Minibinder edits against a Bacillota histidine kinase/HSP90-like ATPase domain

A methionine on one of the target's helices offers its flexible, nonpolar side chain to the binder, in a helical site that mixes hydrophobic and acidic residues. The target is a histidine kinase/HSP90-like ATPase domain-containing protein from Bacillota, possibly shown here as a single domain. All structures and binding effects below are computed, and none has been checked by experiment.

Target sequence: MNREKFNFIVPAKAENLSMVRLTTSAIASKSNFSIEKIEDLKLCISEICNIIIKSESSEVFNIEYFLESEEIEVSIVGLEKPKQELEDIEMSKMILKALIEDVTFSKDHIKIRLIV

Starting binder, 71 residues: SKKKLSDIEFAAAVIREVIRKIRKYDIKDEQDIKKIVKEVLKEFSKDANPSQRAIAEKGLEYLIKRLREQR

Here is the predicted structure of the unmutated complex.
């Protein structure tokens, strides 16, 4: 299929969140998403990255983007072995669902799907 | 269950409206954010049961905590 794949890996540090947001914006802008949808995607990915930082579950942000003409799918891995338990994880999931309807929580990753 | 989805859907709708207003009016001051939270919660709670209100309140407390941490 005509599906573009982008892999983005950087140290899991707060200082790299702006780079994650900029990369997300650049990739999503290749399709016809509204500015509002792109901003929601960026906030959702930032929240997931913050979970990784706080739980110390990975040394890197490891993000896969799959881009099609009217859809972007983003998979963030590295959530399977948290060194610190997050008591607020269910509230964090609620915020993610408030931002984007199609968010899937798996054992080792979180997947986001956004349709134009 | 349908009951669980309704509680979560209510809380998400409340949180979404708060985020929308904060973004629309470019509000950054925590006291102003808290005023918006109270306003939106009051509006949505007119037809809410106690469970829906409690879950939404917890979600909004967490939102304020996250906004504090992102500064």
């Amino acid at each position: 299929m005509n599906r573009e794949k982008f892999n983005f890996i950087v140290p899991a540090k707060a200082e790299n969140l702006s780079m994650v947001r900029l990369t997300t914006s650049a990739i999503a802008s290749k399709s016809n998403f509204s500015i509002e949808k792109i901003e929601d995607l960026k906030l959702c990915i930032s929240e997931i990255c913050n979970i990784i930082i706080k739980s110390e579950s990975s040394e890197v942000f490891n993000i896969e983007y799959f881009l099609e003409s009217e859809e972007i799918e983003v998979s963030i891995v590295g959530l399977e072995k948290p060194k610190q338990e997050l008591e607020d994880i269910e509230m964090s999931k609620m915020i993610l669902k408030a931002l984007i309807e199609d968010v899937t929580f798996s054992k080792d990753h979180i997947k986001i799907r956004l349709i134009v | 269950s349908k009951k669980k989805l309704s509680d979560i859907e209510f809380a998400a709708a409340v949180i979404r409206e708060v985020i929308r207003k904060i973004r629309k009016y470019d509000i950054k001051d925590e006291q102003d954010i808290k005023k918006i939270v109270k306003e939106v919660l009051k509006e949505f709670s007119k037809d809410a049961n106690p469970s829906q209100r409690a879950i939404a309140e917890k979600g909004l407390e967490y939102l304020i905590k996250r906004l504090r941490e992102q500064r």

The binder meets the site with helices 1 and 3. Each variant is built on and compared with the template, the best design up to that point. All edits are in the binder.

1. Ile8Glu/Tyr62Phe pairs edits in helices 1 and 3. Ile8 has no steady target contact, while Tyr62 rests against target Asp88, Met91 and Ile95. The change is predicted to help binding and becomes the template. Glu8 makes no steady contact either. Phe62 keeps the old partners and adds target Ser92, and binder Arg66 no longer lies near the like charge of target Lys54. Removing the hydroxyl may let the ring settle better, but this variant cannot separate the edits.

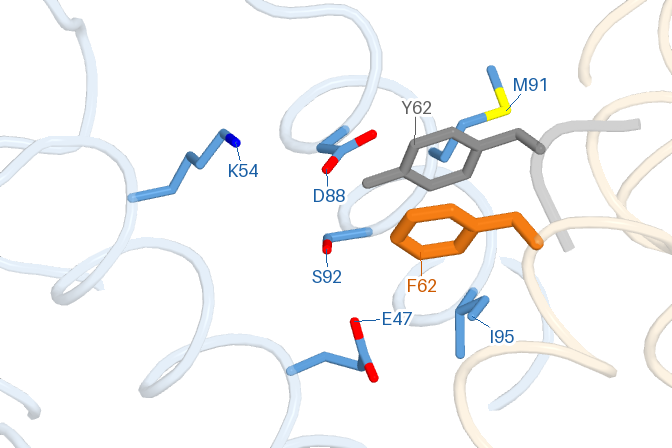
Tyr62Phe near target Asp88, Met91, Ser92 and Ile95, with the old side chain in gray, the new one in orange and target residues in blue. Throughout, dashed lines are the polar contacts of just the one model drawn; only those that persist from model to model count as bonds in the text.

2. Glu69Gln neutralizes a helix 3 residue with no lasting target contact. Compared with the template, it produces looser predicted binding and is dropped. Gln69 only grazes target Asn50, so the contacts do not explain the loss.

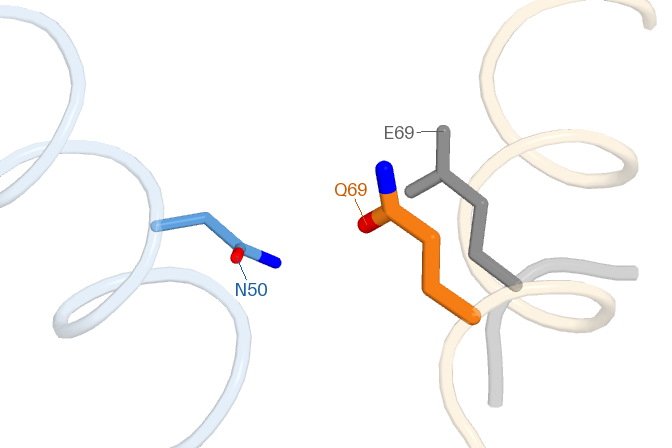
Glu69Gln beside target Asn50.

3. Gly59Asp adds an acidic side chain where helix 3 just brushes target Met91 and Met94. Basically, it pushes predicted binding sharply downward, and Gly59 stays. The variant has no reliable bound model. A carboxylate pressed against these methionines would probably lose its water without gaining a partner.

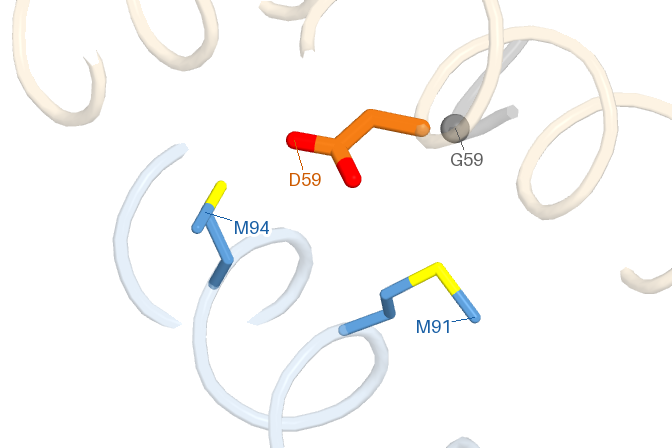
Gly59Asp facing target Met91 and Met94.

4. Ile55Arg replaces a helix 3 residue that leans on target Met94. Grafting it onto the template improves the modeled grip on the target, and it is carried forward. Arg55 still lies against Met94, presumably through its hydrocarbon stem. Its positive tip may suit the acidic surroundings, though no new contact accounts for the gain.

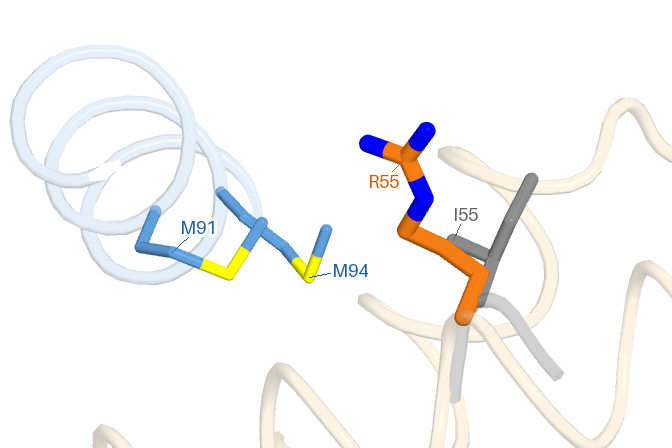
Ile55Arg near target Met91 and Met94.

5. Arg16Lys/Arg23Ala alters two helix 1 arginines. Arg16 rests on target Ala98 and hydrogen-bonds to its backbone, while Arg23 lies along target Glu39 and Asp40 and forms a salt bridge with the latter. With these edits, the predicted association seems to deteriorate badly, and both arginines stay. No dependable pose emerges. Alanine cannot form the salt bridge and lysine may reproduce the backbone bond poorly, but the share of each edit is unknown.

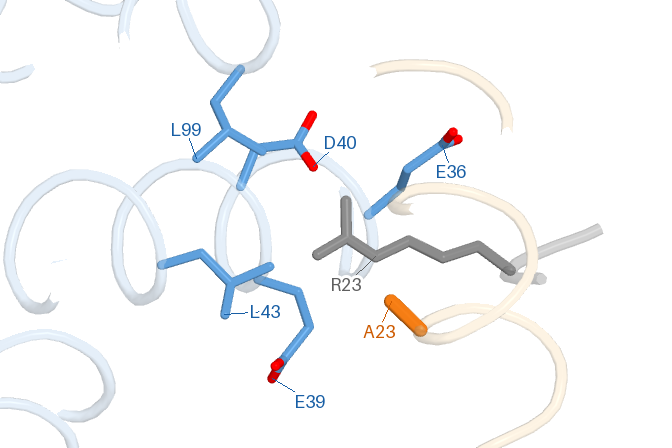
Arg23Ala opposite target Glu36, Glu39 and Asp40.

6. Ile33Met changes a helix 2 residue with no steady target contact. The change is roughly neutral for predicted binding and is not adopted. Met33 also stays off the interface. Elsewhere, binder Arg23 gains a hydrogen bond to the target Glu39 backbone while some packing along helix 1 fades, with no evident net effect.

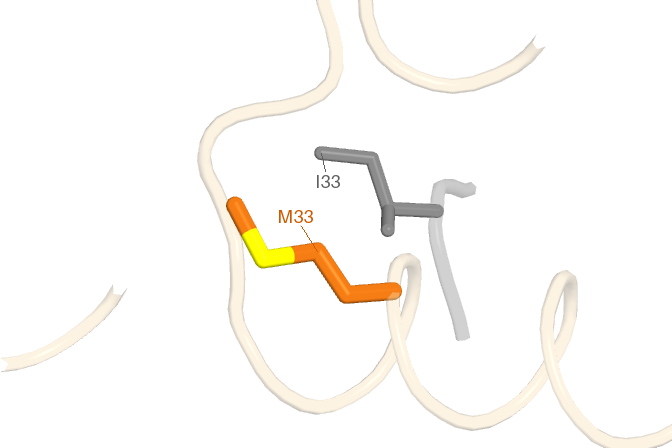
Ile33Met, with no target residue close enough to draw.

7. Arg66Gln edits a helix 3 residue that lies against target Glu47 and Asn50 and forms a salt bridge with Glu47. Relative to the template, it produces much looser predicted binding and is set aside. The complex cannot be modeled with confidence. Shorter and uncharged, glutamine likely fails to anchor this end of the helix.

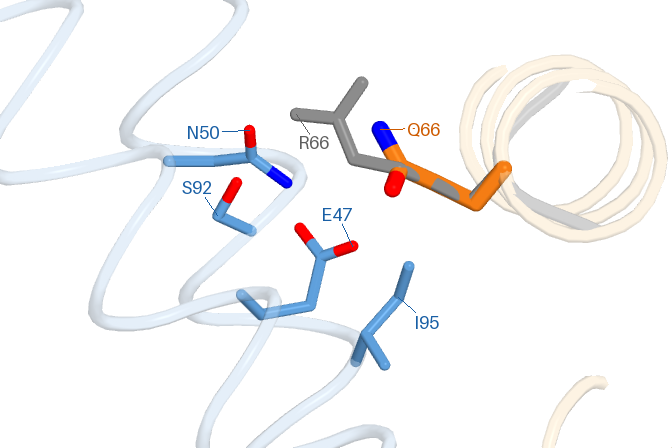
Arg66Gln laid onto the template's pose, near target Glu47 and Asn50.

8. Phe62Arg puts a charged chain in place of the ring that sits on target Asp88, Met91 and Ile95. It drives predicted binding far downward, so Phe62 remains. No trustworthy pose is found. Although acidic residues are nearby, the methionine and isoleucine probably call for a nonpolar partner.

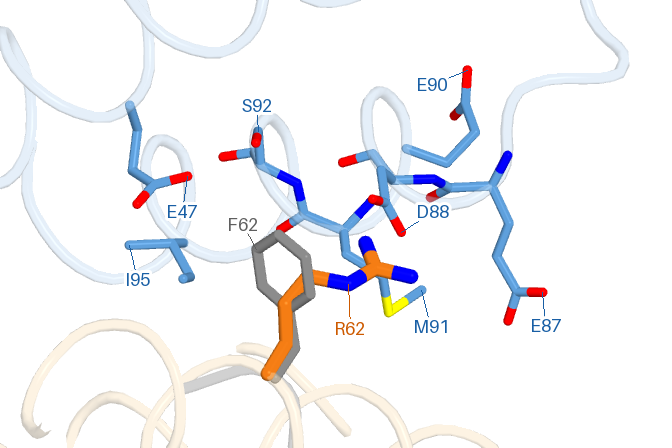
Phe62Arg laid onto the template's pose, near target Asp88, Met91 and Ile95.

9. Phe62Val exchanges the same ring, with the same partners, for a small branched side chain. Grafting it onto the template greatly loosens the predicted grip, and it is discarded. Again the binder has no well-defined placement. Valine is nonpolar but probably too short to fill the space.

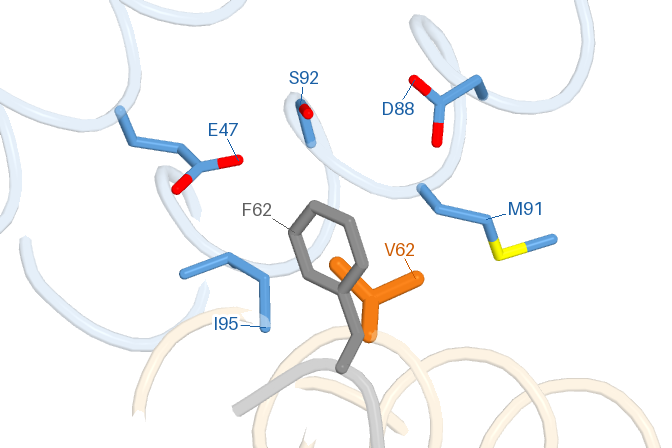
Phe62Val near target Asp88, Met91 and Ile95.

10. Ile19Thr changes a helix 1 residue in contact with target Leu99. With this edit, the modeled association seems to improve, and the variant becomes the template. Thr19 keeps the Leu99 contact. Binder Arg23 shifts its packing from target Asp40 to Glu36 while keeping the Asp40 salt bridge, and binder Arg55 gains a salt bridge with target Glu87. The smaller, more polar residue may allow a better seating at the boundary between nonpolar and acidic surfaces.

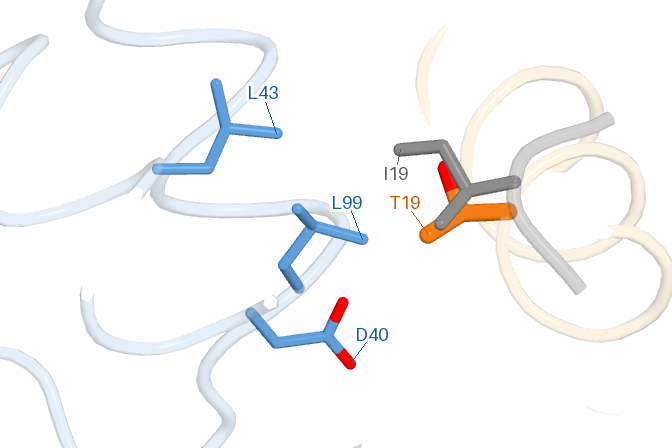
Ile19Thr near target Asp40, Leu43 and Leu99.

11. Gly59Ala adds a methyl group where glycine lightly touches target Met91 and Met94. The change is about neutral for predicted binding, and the template keeps glycine. Ala59 touches both methionines just as lightly. Given the aspartate result, this spot seems to tolerate a methyl but not a larger, charged group.

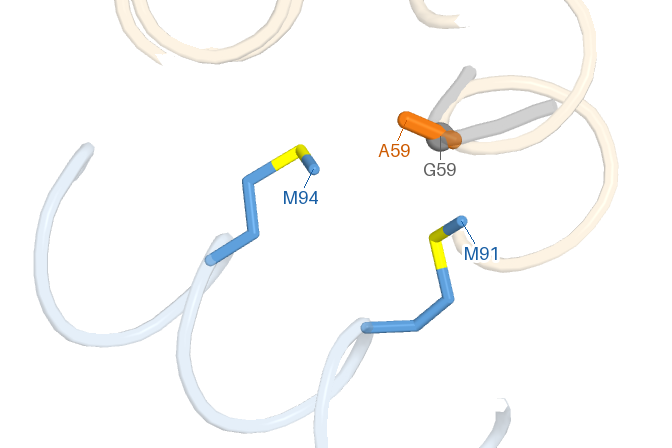
Gly59Ala facing target Met91 and Met94.

12. Ala11Tyr/Ala12Lys enlarges two helix 1 alanines that sit against target Met94 and Ala98, respectively. Compared with the template, the pair produces far looser predicted binding and is not kept. Both contacts persist, Lys12 also meets target Lys97, and binder Leu63 settles on target Ile95. However, binder Arg55 loses its packing on Met94, and Arg23 its packing on target Glu36. Added bulk or the neighboring positive charges could be responsible, and neither edit is isolated.

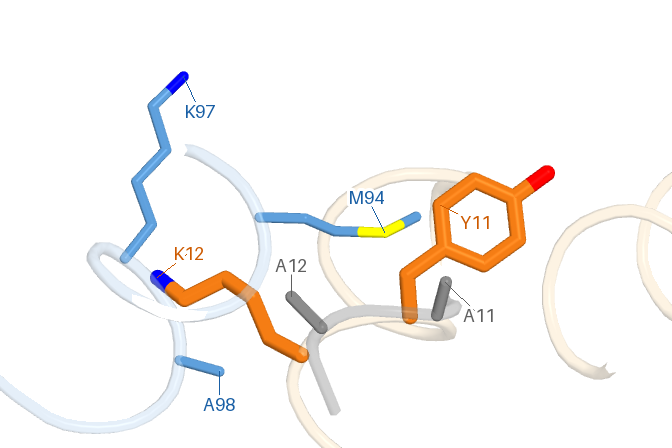
Ala11Tyr/Ala12Lys near target Met94, Lys97 and Ala98.

13. Arg23Tyr/Leu63Tyr introduces two rings. Arg23 lies along target Glu36 and Glu39 and pairs with Asp40, while Leu63 only skims target Leu43 and Ile95. Together the edits push predicted binding steeply downward, leaving the template unchanged. Tyr23 keeps the packing but has no salt bridge, Tyr63 rests on Leu43, and binder Lys58 reaches target Met91. The Arg16 backbone bond to target Ala98 and the Arg55 bridge to target Glu87 also disappear. The new packing apparently cannot replace these polar links.

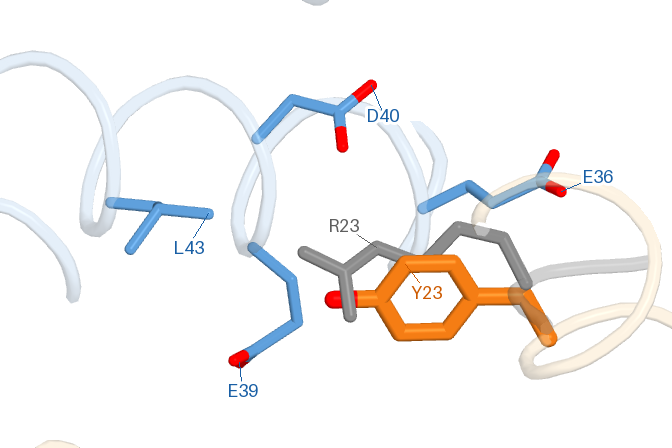
Arg23Tyr near target Glu36, Glu39 and Asp40.

14. Glu8Tyr replaces a helix 1 residue that now makes glancing contact with target Met94. Grafting it onto the template loosens the expected grip considerably, and Glu8 stays. The variant yields no credible pose. The slight original contact does not explain this, although the ring may crowd the interface edge, or the lost charge may matter near the target's lysines.

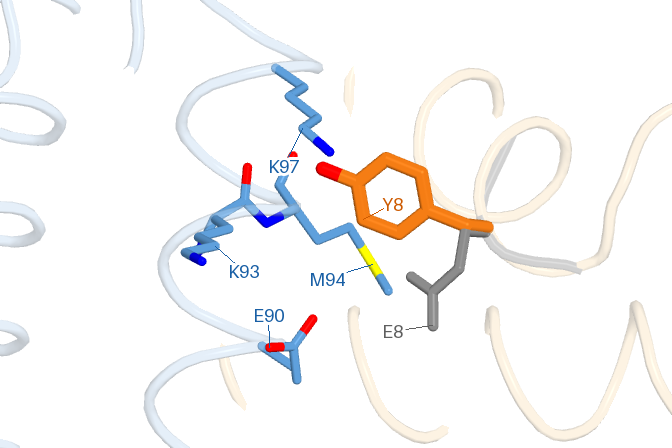
Glu8Tyr laid onto the template's pose, near target Glu90, Lys93, Met94 and Lys97.

15. Phe62Leu substitutes an aliphatic side chain for the ring, which here touches target Asp88, Met91, Ser92 and Ile95. With this edit, the predicted association seems to deteriorate markedly, and it is dropped. Leu62 reaches only Met91 and Ile95. Binder Arg66 picks up target Leu43 but again approaches the like charge of target Lys54. Hydrophobicity alone seems insufficient without the ring's flat shape and reach.

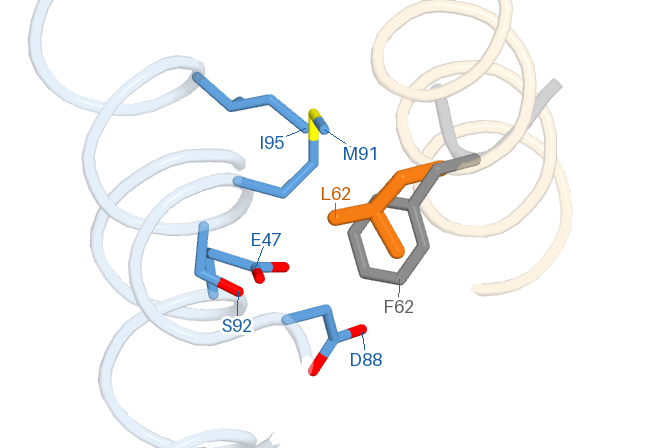
Phe62Leu near target Asp88, Met91, Ser92 and Ile95.

16. Phe62Tyr restores the starting hydroxyl to the ring lying against target Asp88, Met91, Ser92 and Ile95. The change is predicted to hurt binding substantially, so Phe62 is retained. Tyr62 hydrogen-bonds to Ser92 instead of packing against it, and binder Arg55 loses its salt bridge with target Glu87. The new bond may not repay the cost of accommodating the hydroxyl. This suggests that Tyr62Phe contributes to the first variant's gain.

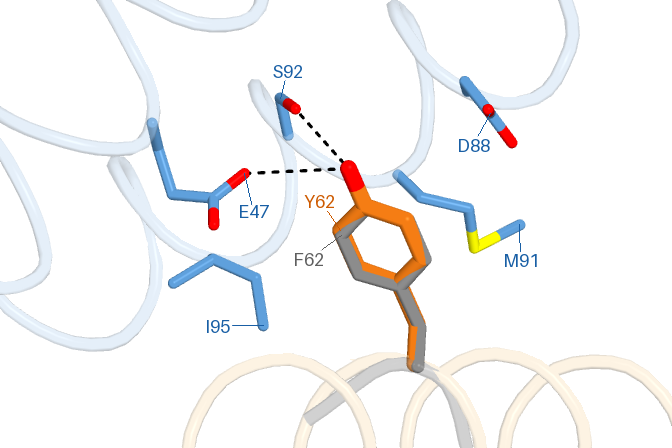
Phe62Tyr near target Asp88, Met91, Ser92 and Ile95.

17. Val37Ala trims a helix 2 residue that has no steady contact with the target. Compared with the template, it produces tighter predicted binding and is carried forward. Ala37 is also off the interface, so contacts offer no explanation. A subtle adjustment between the binder's own helices is possible.

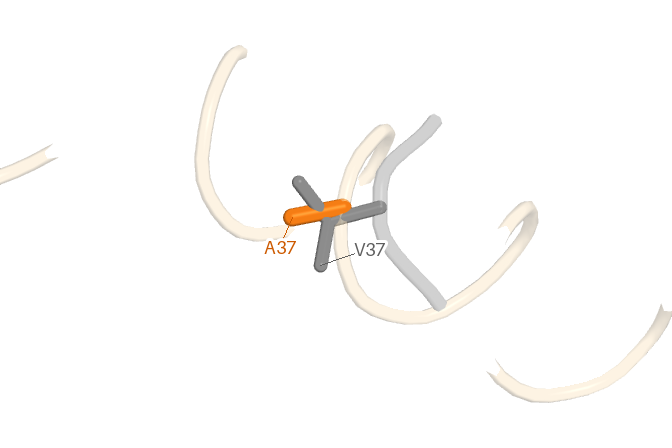
Val37Ala, with no target residue close enough to draw.

18. Ala11Asn places a polar amide where alanine meets target Met94. It sends predicted binding well downward, and Ala11 stays. Asn11 still touches Met94, and binder Glu8 gains a salt bridge with target Lys97. However, binder Arg55 loses target Glu87 and Met91, and binder Arg16 no longer packs on target Ala98. As may be true of tyrosine here, a larger side chain seems to disturb the close fit around Met94.

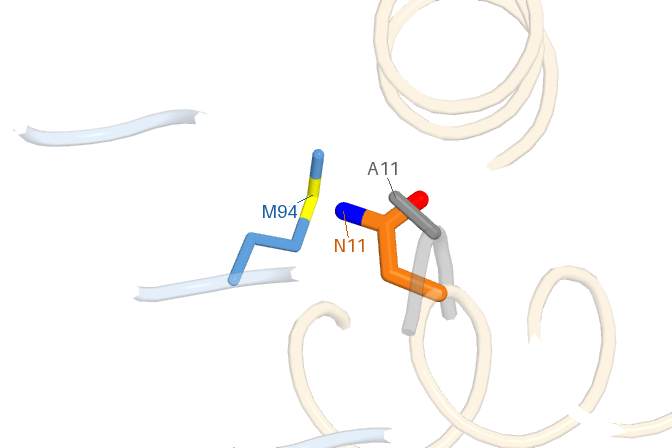
Ala11Asn against target Met94.

19. Arg23Tyr is now made alone. Arg23 lies along target Glu36 and Glu39, hydrogen-bonds to the Glu39 backbone and forms a salt bridge with Asp40. Grafting the edit onto the template severely weakens the predicted grip, and it is not adopted. No convincing bound pose remains. The loss needs no accompanying Leu63Tyr, and it probably reflects this acidic patch's preference for a positive charge.

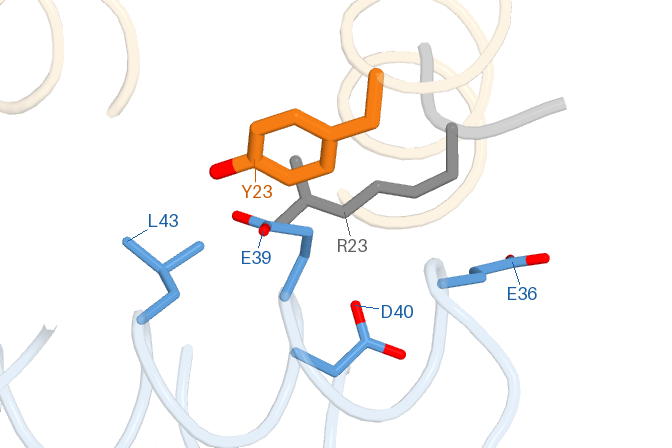
Arg23Tyr opposite target Glu36, Glu39 and Asp40.

The best design overall is variant 17, which carries Ile8Glu/Ile19Thr/Val37Ala/Ile55Arg/Tyr62Phe. It is predicted to bind far better than the starting design, and its interface is modeled with confidence.

Final binder: SKKKLSDEEFAAAVIREVTRKIRKYDIKDEQDIKKIAKEVLKEFSKDANPSQRARAEKGLEFLIKRLREQR

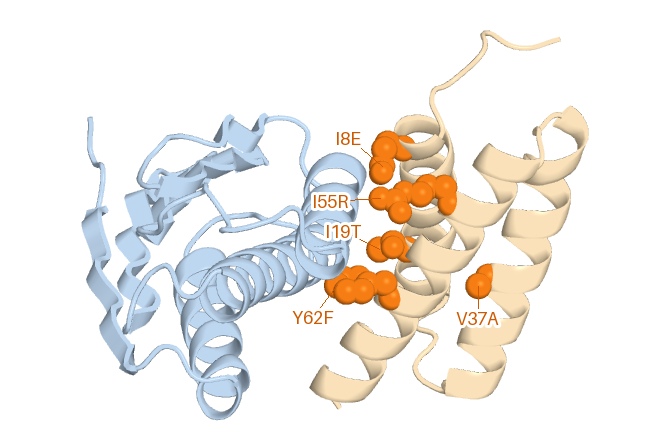
The final complex, with the target in pale blue, the binder in pale orange and the side chains that differ from the start as orange spheres.

For this target, the predictions favor a close nonpolar fit bordered by arginines. Binder position 62 does best with phenylalanine against target Asp88, Met91, Ser92 and Ile95, while tyrosine, leucine, valine and arginine all fare much worse. Binder Ala11, Ala12 and Ile15 cover target Met94 and Ala98, and threonine is preferred to isoleucine at position 19, against target Leu99. Binder position 59 takes glycine or alanine.

Around this center, the models favor binder Arg23 at target Asp40, Arg66 at target Glu47, and Arg55 reaching over the target's methionines to Glu87. Binder Arg16 bonds to the target Ala98 backbone, although it is never edited alone. Glu8, Ala37 and Glu69 are also favored in the binder, for reasons the contacts leave unclear. The predictions argue against removing the charge at binder position 23 or 66, enlarging position 11, and placing aspartate at 59 or tyrosine at 8.